# Reading the interface between a minibinder and a WbqC-like protein

The surface this binder covers is a patchwork of loops and helices, where aromatic rings, methionines and prolines lie alongside acidic and other polar side chains. It belongs to a WbqC-like protein from Bacteroidota. All structures and binding outcomes here are computational predictions, presumably reasonable but not measured.

Target sequence: MSAVCLSTAYLAPVSYYCKLYAFDTIQLEACENYQKQTYRNRCRIATANGIQELTVPVEKSPTPKILTRDIRISDHGNWRHLHWNAFVSAYNMSPFFEYYADDFAPFYEKKYTFLIDYNEALQHLICNLIDLRPQIIRTETYEANLPNDFRNVFHPRHPHDDPSFHPQSYYQVFREKYGFLPDLSIVDLLFNMGPEALPVLSDSCRQTDNADRPLSPQKQAASR

Starting binder sequence: ETKLERMLKGFREMVLFLLESAIEKYSKDGSKKKELEEAKRGYEEVKKMSDEEAYIFYFKHMR

The predicted pose of the binder on its target:
């Protein structure tokens, strides 16, 4: 049995989901101080105009430091409609967006109070749709030092330091225009590849993995 | 075009991509000549298929 520690993430990148594939237990970090300008409240998708970053606005903190579990989603602006319209525009011609649209639409119609709850609910949906079954447990205290600590590895603005991640190319709607764009939001993989998303995750983290590492039931199903 | 028709077109493009990727992969491995020929044959067959037929082909032969 293996465990990894991950931050909360809004529609996390493929590399993050490779950890959800590779580890049996996910320690979801709820007690760290919230960090701005990270995947905690933003994702990256491919559009006709290039890569677009979509941001879930959060309320300003009354204190300089606030725990991630206490971050509230802002209801200012029209961000739910803007995100939904961005998905429709970017992925309407993808093989599977129309198939999954009804599963995602309620997340852009209903209000969630806390960012971590919203992110986890979307993560649960996506894991179900790609046939992943990680055991997810929120932390109850902050620990500075943990084994398999990936809380700060995945960042939208710079390359991550994860030697086990080797992105496998997959079909993308705009591939003729951009070539393959690696490590976008998991929804880019899901809307383009549907049932092939799980094999892509498996292949993206297997090329450098230690052969002695035990396979989870999820990894055994994917390799079939 | 209906929503279903658009989805099936996209699905066919994904299937062709998978076959193109298989051809490239197997062409680099001399021990995979049978797999290479099967992928090439599948690619040519899917190119001629309707969108609905490509969908069925995927679930019958590629899953």
């Amino acid at each position: 049995m293996s465990a990894v520690c991950l931050s909360t993430a809004y529609l996390a990148p493929v590399s993050y989901y490779c950890k959800l594939y590779a580890f049996d237990t996910i320690q979801l970090e709820a007690c760290e101080n919230y960090q701005k300008q990270t995947y905690r409240n933003r994702c990256r998708i491919a559009t006709a105009n290039g890569i677009q970053e979509l941001t879930v606005p959060v309320e300003k903190s009354p204190t300089p430091k606030i725990l991630t579990r206490d971050i509230r989603i802002s209801d200012h602006g029209n961000w739910r409609h803007l995100h939904w319209n961005a998905f429709v525009s970017a992925y309407n011609m993808s093989p599977f967006f129309e198939y999954y649209a009804d599963d995602f639409a309620p997340f852009y119609e209903k209000k969630y109070t806390f960012l971590i709850d919203y992110n986890e609910a979307l993560q649960h949906l996506i894991c179900n749709l790609i046939d992943l079954r990680p055991q997810i447990i929120r932390t109850e205290t902050y620990e500075a030092n943990l084994p398999n600590d990936f809380r700060n590895v995945f960042h939208p603005r710079h390359p991550h330091d994860d030697p086990s991640f080797h992105p496998q190319s997959y079909y993308q709607v705009f591939r003729e225009k951009y070539g393959f764009l690696p490590d976008l939001s998991i929804v880019d993989l899901l809307f383009n590849m549907g049932p092939e998303a799980l094999p892509v995750l498996s292949d993206s983290c297997r090329q450098t993995d230690n052969a002695d590492r035990p396979l989870s039931p999820q990894k055994q199903a994917a390799s079939r | 075009e209906t929503k279903l028709e658009r989805m099936l077109k996209g699905f066919r493009e994904m299937v062709l991509f998978l076959l193109e990727s298989a051809i490239e992969k197997y062409s680099k491995d001399g021990s995979k000549k049978k797999e290479l020929e099967e992928a090439k044959r599948g690619y040519e067959e899917v190119k001629k298929m309707s969108d609905e037929e490509a969908y069925i082909f995927y679930f019958k032969h590629m899953r």

The binder has 63 residues, so any higher residue number belongs to the target. Its first helix makes most of the starting contacts, with Tyr58 contributing from helix 3. Each round applies swaps to the current lead, the best design so far, and is judged against it.

## 1. K3R and M14H

In helix 1, Lys3 rests against target Glu98, while Met14 sits among Phe96, Tyr171 and Met193. What would you expect from K3R with M14H?

Expect much weaker binding, probably. The variant cannot be placed reliably on the target and is dropped. A polar histidine may suit that greasy patch poorly, though its effect cannot be separated from that of K3R.

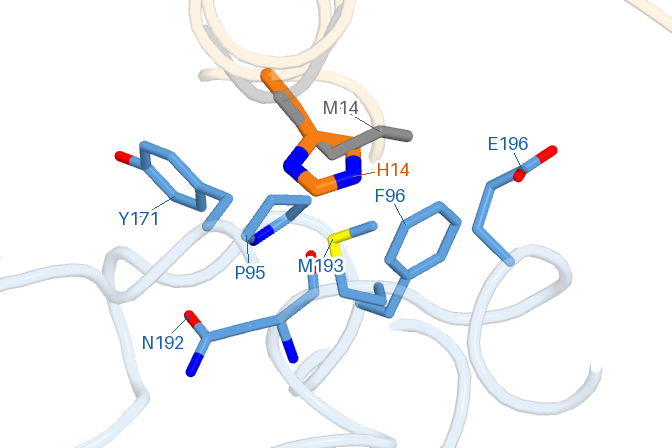
M14H, overlaid on the earlier pose, with the old side chain gray, the new one orange, and target residues including Phe96, Tyr171 and Met193 blue. The close-ups each come from a single predicted structure, whose polar contacts are dashed; the description keeps to bonds found in a majority of the models.

## 2. K3L and M14F

Lys3 still meets target Glu98, and Met14 meets Phe96, Tyr171 and Met193. Do K3L and M14F make the binder bind better?

No, predicted binding stays about the same, and the current lead stands. Phe14 keeps methionine's partners and adds Pro95, Leu3 makes no lasting contact, and Arg6 transfers its packing from Met93 to Glu98. The patch apparently has room for a nonpolar ring.

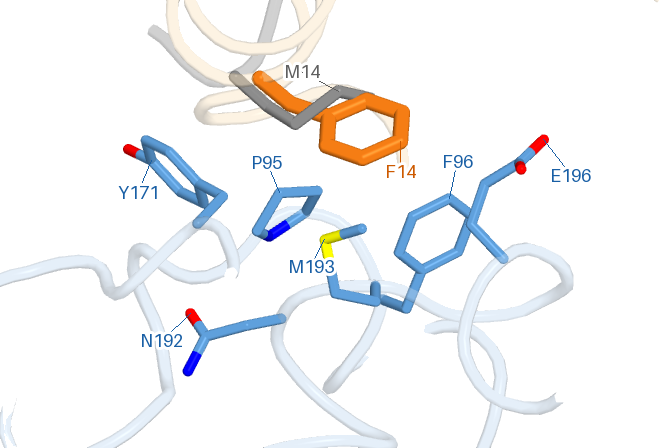
M14F beside target Pro95, Phe96, Tyr171 and Met193.

## 3. G10Y and Y58N

Gly10 in helix 1 grazes target Met93 and Pro95, while Tyr58 lies against Glu196 and hydrogen-bonds to it. Do G10Y and Y58N compromise recognition?

Yes, predicted recognition is severely compromised. No convincing bound arrangement emerges, and neither swap is kept. Tyrosine may crowd the loop facing position 10, asparagine may be too short to reach Glu196, or both.

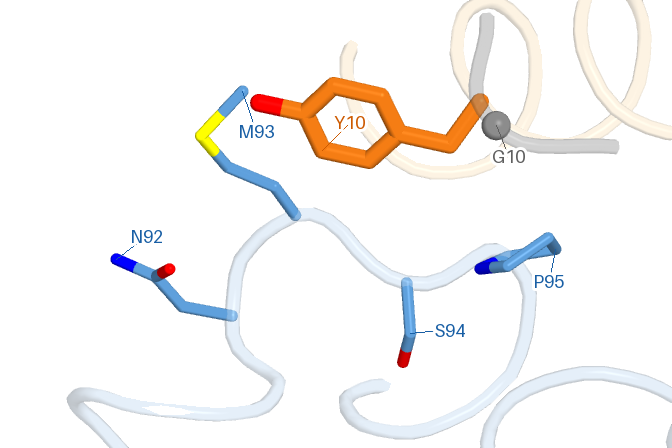
G10Y with target Asn92, Met93, Ser94 and Pro95.

## 4. M7K and F17N

Along helix 1, Met7 contacts target Tyr99, and Phe17 contacts Tyr170, Tyr171 and Arg175. Does the variant with M7K and F17N lose affinity?

Yes, a large loss is predicted. The variant finds no dependable position on the target and is discarded. Making two hydrophobic contact residues charged or polar plausibly removes too much packing, but the share of each is unknown.

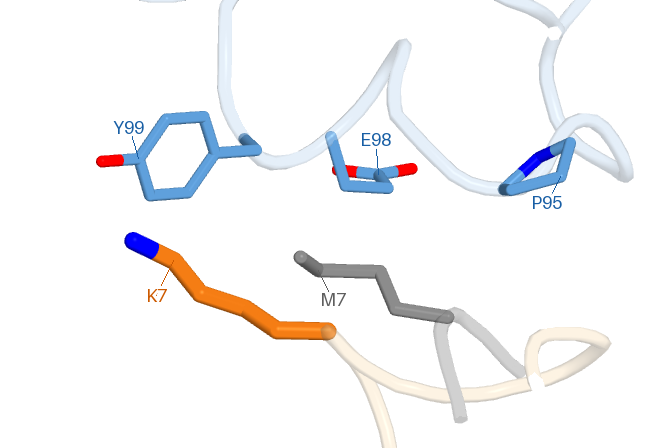
M7K, overlaid on the earlier pose, with target Pro95, Glu98 and Tyr99.

## 5. L18F and R63L

Leu18 in helix 1 brushes target Met193 and Glu196, and Arg63, in the terminal loop, brushes Pro195 and Glu196. What should happen with L18F and R63L?

Expect weaker binding, so the current lead stays. Phe18 settles against Met193, but Met14 loses that same partner and Tyr58 loses its hydrogen bond to Glu196. Leu63 has no regular partner. The larger ring may make its contact at its neighbors' expense, although removing a positive charge near Glu196 could also matter.

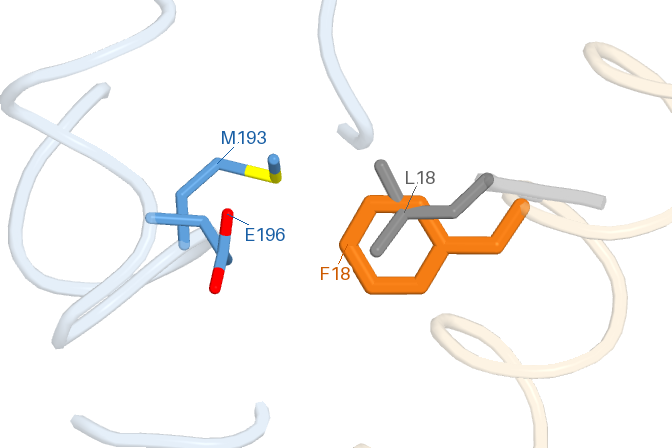
L18F beside target Met193 and Glu196.

## 6. E13Y and Y58H

Glu13 in helix 1 leans on target Tyr171, and Tyr58 hydrogen-bonds to Glu196. Do E13Y and Y58H improve binding?

No, the variant is predicted to bind far worse and is set aside. The binder shifts, with Tyr13 against Pro95 and His58 scarcely reaching Glu196. Met14 trades Tyr171 for Glu196, and Arg6 packs against Glu98 instead of Met93. A looser hold on Tyr171 and the missing hydrogen bond are both plausible causes.

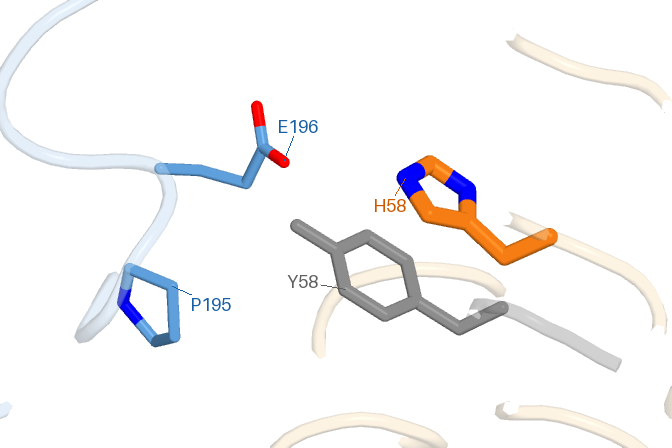
Y58H beside target Pro195 and Glu196.

## 7. G10F and F17W

Gly10 only skims target Met93 and Pro95, whereas Phe17 lies against Tyr170, Tyr171 and Arg175. Do G10F and F17W compromise recognition?

Yes, modelled recognition suffers badly, and both are rejected. Yet Phe10 contacts Met93, Ser94 and Pro95, Trp17 keeps the old partners, and Glu13 gains a hydrogen bond to Tyr171. The binder moves and Arg6 leaves Met93, but the contacts do not explain so large a decline. The added bulk may keep the helix from seating well.

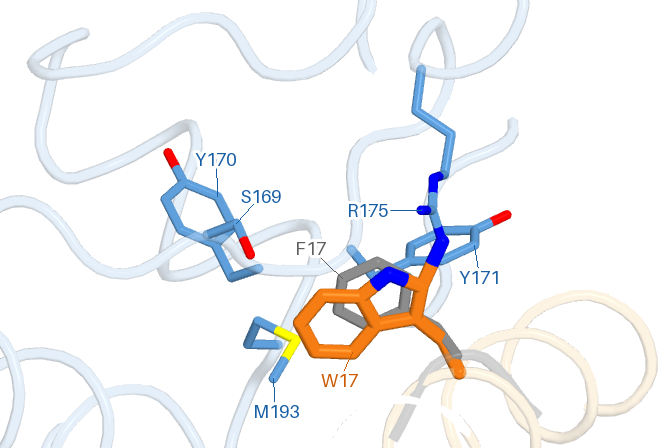
F17W with target Tyr170, Tyr171 and Arg175.

## 8. M14W and D51N

Met14 nestles among target Phe96, Tyr171 and Met193, while Asp51 in helix 3 has no consistent target contact. Does a variant carrying M14W and D51N lose affinity?

No, predicted affinity is roughly preserved, leaving the current lead in place. Trp14 adds Pro95, Glu196 and a hydrogen bond to the Asn92 backbone, while Asn51 remains unengaged. Tyr58 loses its hydrogen bond to Glu196, which may offset the gains. Position 14 again seems to accept a large aromatic group.

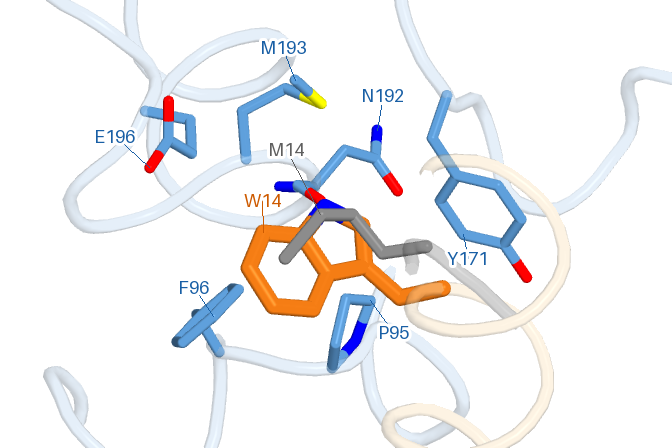
M14W among target Pro95, Phe96, Tyr171, Asn192, Met193 and Glu196.

## 9. R6Q and Y58Q

Arg6 in helix 1 touches target Met93 and forms a salt bridge with Glu98, and Tyr58 hydrogen-bonds to Glu196. What would you expect from R6Q and Y58Q?

Weaker binding is predicted, and neither is carried forward. In a shifted pose, Gln6 keeps Met93 but has no charge for a salt bridge, and Gln58 loses hold of the target. Giving up both glutamate interactions is the likely cost.

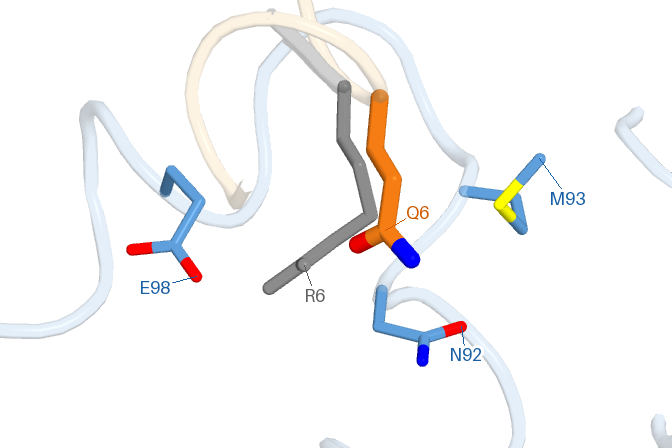
R6Q with target Asn92, Met93 and Glu98.

## 10. E1M and M7R

Glu1, in the opening loop, has no settled target contact, and Met7 rests on target Tyr99. Do E1M and M7R make the binder bind better?

No, computed binding is worse, so the starting design remains the current lead. Met1 finds no partner, and Arg7 only grazes Pro95 and Glu98. Position 7 seems to surrender its packing against Tyr99 for little in return.

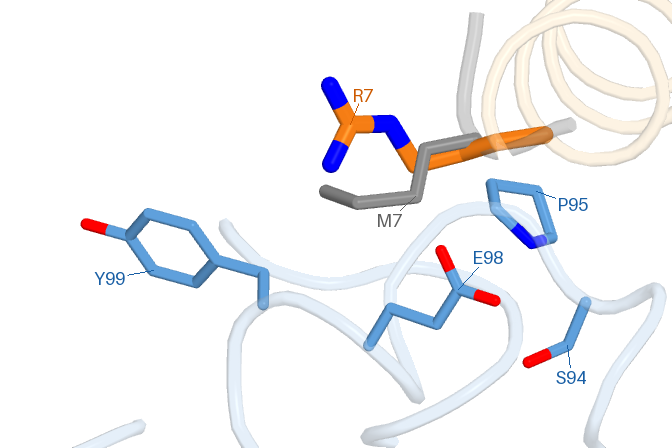
M7R with target Ser94, Pro95, Glu98 and Tyr99.

## 11. M7R and G10S

Met7 rests on target Tyr99, and Gly10 lightly touches Met93 and Pro95. Does pairing M7R with G10S compromise recognition?

No, predicted recognition improves greatly, and this variant becomes the current lead. The binder repositions, with Ser10 hydrogen-bonding to the Met93 backbone and fitting against Pro95 and Tyr171. Arg7 forms a salt bridge with Glu98, and Leu18 reaches Met193. Glu13 hydrogen-bonds to Tyr171, though it also approaches the like-charged Glu176.

Since M7R also appears in round 10, the contrast points to serine, alone or in partnership with arginine. Its small side chain may anchor the helix close to the loop, in a position from which Arg7 can engage Glu98.

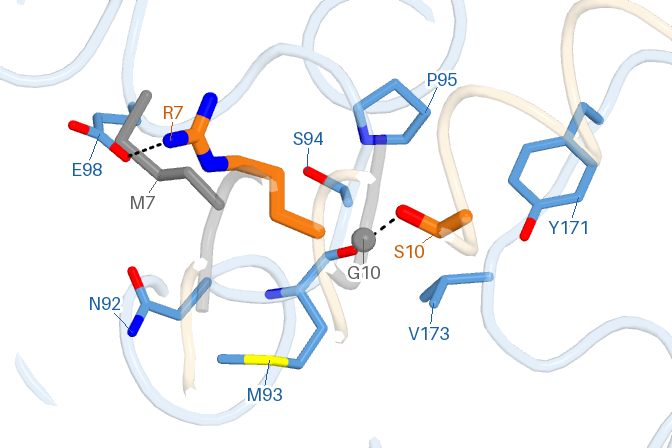
M7R and G10S with target Met93, Pro95, Glu98 and Tyr171.

## 12. S10G and M14L

Ser10 now bonds to the backbone of target Met93 and contacts Pro95 and Tyr171. Met14 touches Pro95, Phe96, Tyr171 and Met193. Is affinity lost with S10G and M14L?

Yes, predicted affinity falls sharply, and the current lead holds. Gly10 cannot replace serine's hydrogen bond, and Leu14 misses Met193. As the binder moves, Arg7 loses its salt bridge and Phe11 leaves Pro95. New salt bridges from Lys3 to Asp102 and Arg6 to Glu98 evidently fail to compensate. This fits an anchoring role for serine, though M14L may contribute.

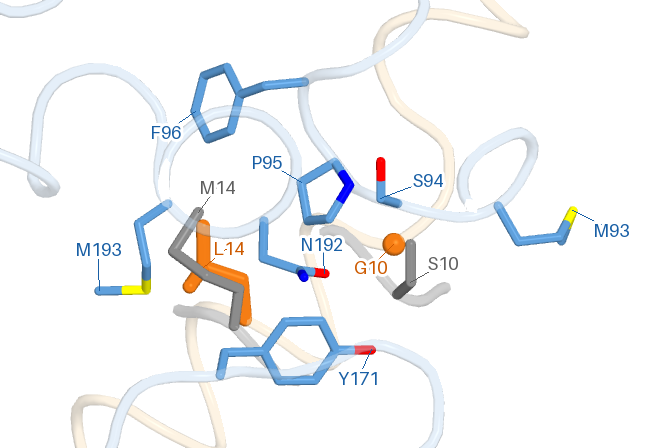
S10G and M14L with target Met93, Pro95, Phe96, Tyr171 and Met193.

## 13. K3L and R6L

In the current lead, Lys3 and Arg6 both lie against target Met93. What would you expect from K3L and R6L?

Expect stronger binding, probably, and both swaps join the current lead. With another change of pose, Leu3 contacts Asn92 and Met93, Leu6 just brushes Met93, and Arg7 gains hydrogen bonds to the side chain and backbone of Asn92. Neither old residue had a salt bridge to the target left to lose, so leucines may suit the surroundings of Met93 better. Neither swap can be credited alone.

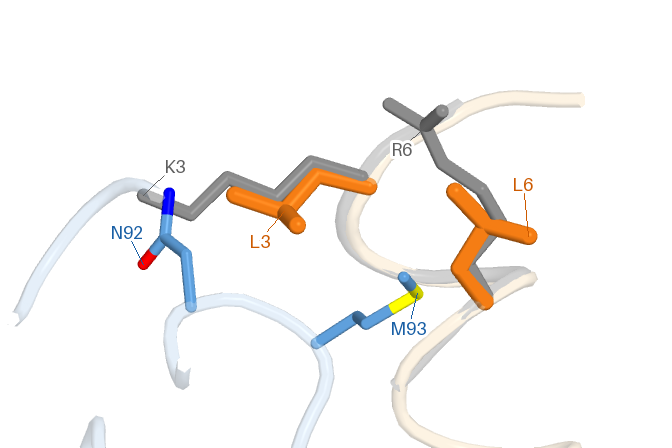
K3L and R6L beside target Asn92 and Met93.

## 14. L3Q and R7G

Leu3 contacts target Asn92 and Met93. Arg7 hydrogen-bonds to Asn92, touches Met93 and pairs with Glu98. Do L3Q and R7G improve binding?

No, modelled binding is far worse, and both are discarded. Neither new residue keeps a grip on the target. The displaced binder brings Leu6 to Tyr99 and Lys9 to Met93 and Glu98. Meanwhile, Phe11 leaves Pro95, Leu18 leaves Met193, and Glu13 loses its hydrogen bond to Tyr171. Losing the arginine's network probably matters, and glycine may also loosen the helix, but L3Q could share the blame.

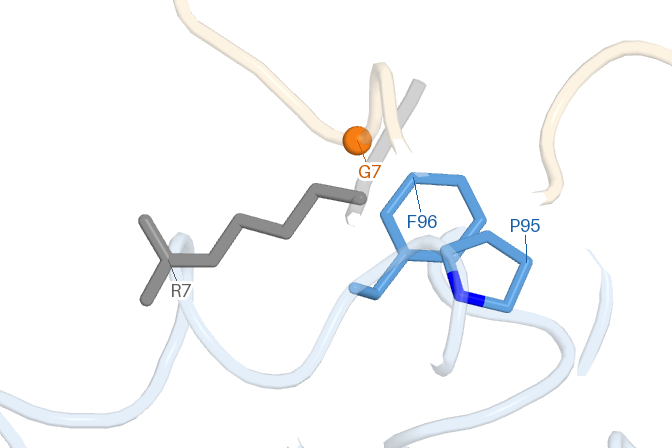
R7G, with the old binder overlaid on the new pose, near target Pro95 and Phe96.

## 15. L3F and M14L

Leu3 sits against target Asn92 and Met93, and Met14 against Pro95, Phe96 and Tyr171. Do L3F and M14L compromise recognition?

Yes, recognition is predicted to weaken, so neither is kept. Phe3 retains only Asn92. Leu14 keeps methionine's partners and adds Met193, but Leu18 loses Met193, Phe17 loses Ser169, and Arg63 loses Pro195. Branched leucine may fit here less comfortably than flexible methionine or a large flat ring, although M14L is never tried alone.

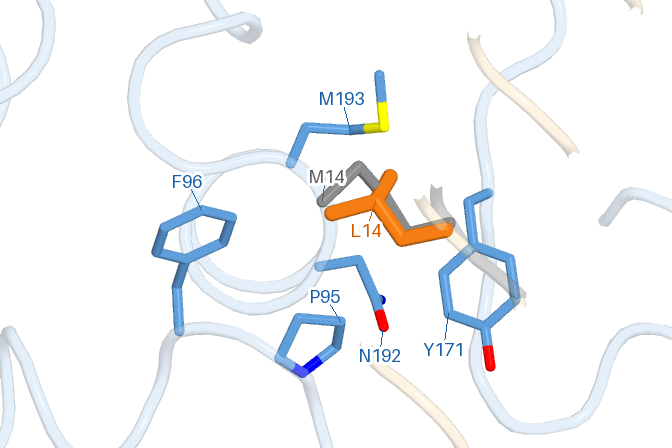
M14L among target Pro95, Phe96, Tyr171 and Met193.

## What this target wants from a binder

The best design overall comes from round 13 and carries K3L, R6L, M7R and G10S. It is predicted to bind far better than the start, with a confidently modelled interface.

Final binder sequence: ETLLELRLKSFREMVLFLLESAIEKYSKDGSKKKELEEAKRGYEEVKKMSDEEAYIFYFKHMR

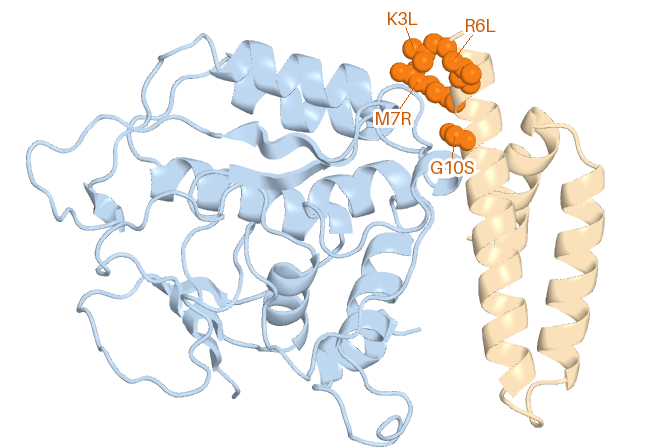
The final complex, with the target pale blue, the binder pale orange, and side chains that differ from the start as orange spheres.

The predictions favor a helix seated closely against the target loop from Asn92 to Phe96. They prefer a small hydrogen-bond donor, serine, at binder position 10, together with an arginine at 7 that bridges Asn92 and Glu98. With those in place, leucines at 3 and 6 fare better than the original positive charges.

The favored interface also keeps hydrophobic side chains in the middle of the helix: Phe11 against Pro95 and Phe96, Met14 against those residues and Tyr171, Phe17 along Ser169 to Tyr171, and Leu18 against Met193 and Glu196. Phenylalanine and tryptophan appear tolerated at 14 in the starting design, without clear benefit. Around this core, hydrogen bonds link binder Glu13, Tyr55 and Tyr58 to target Tyr171, Tyr99 and Glu196 respectively, while Arg63 rests on Pro195.

Because the swaps come in pairs, cautions about single positions are tentative. The predictions disfavor variants with bulky rings at 10 or 18, glycine at 7, tyrosine at 13, histidine or leucine at 14, asparagine or tryptophan at 17, or shorter polar residues at 58. Overall, they favor side chains that let the helix sit closely and keep its hydrogen bonds over those that merely add bulk.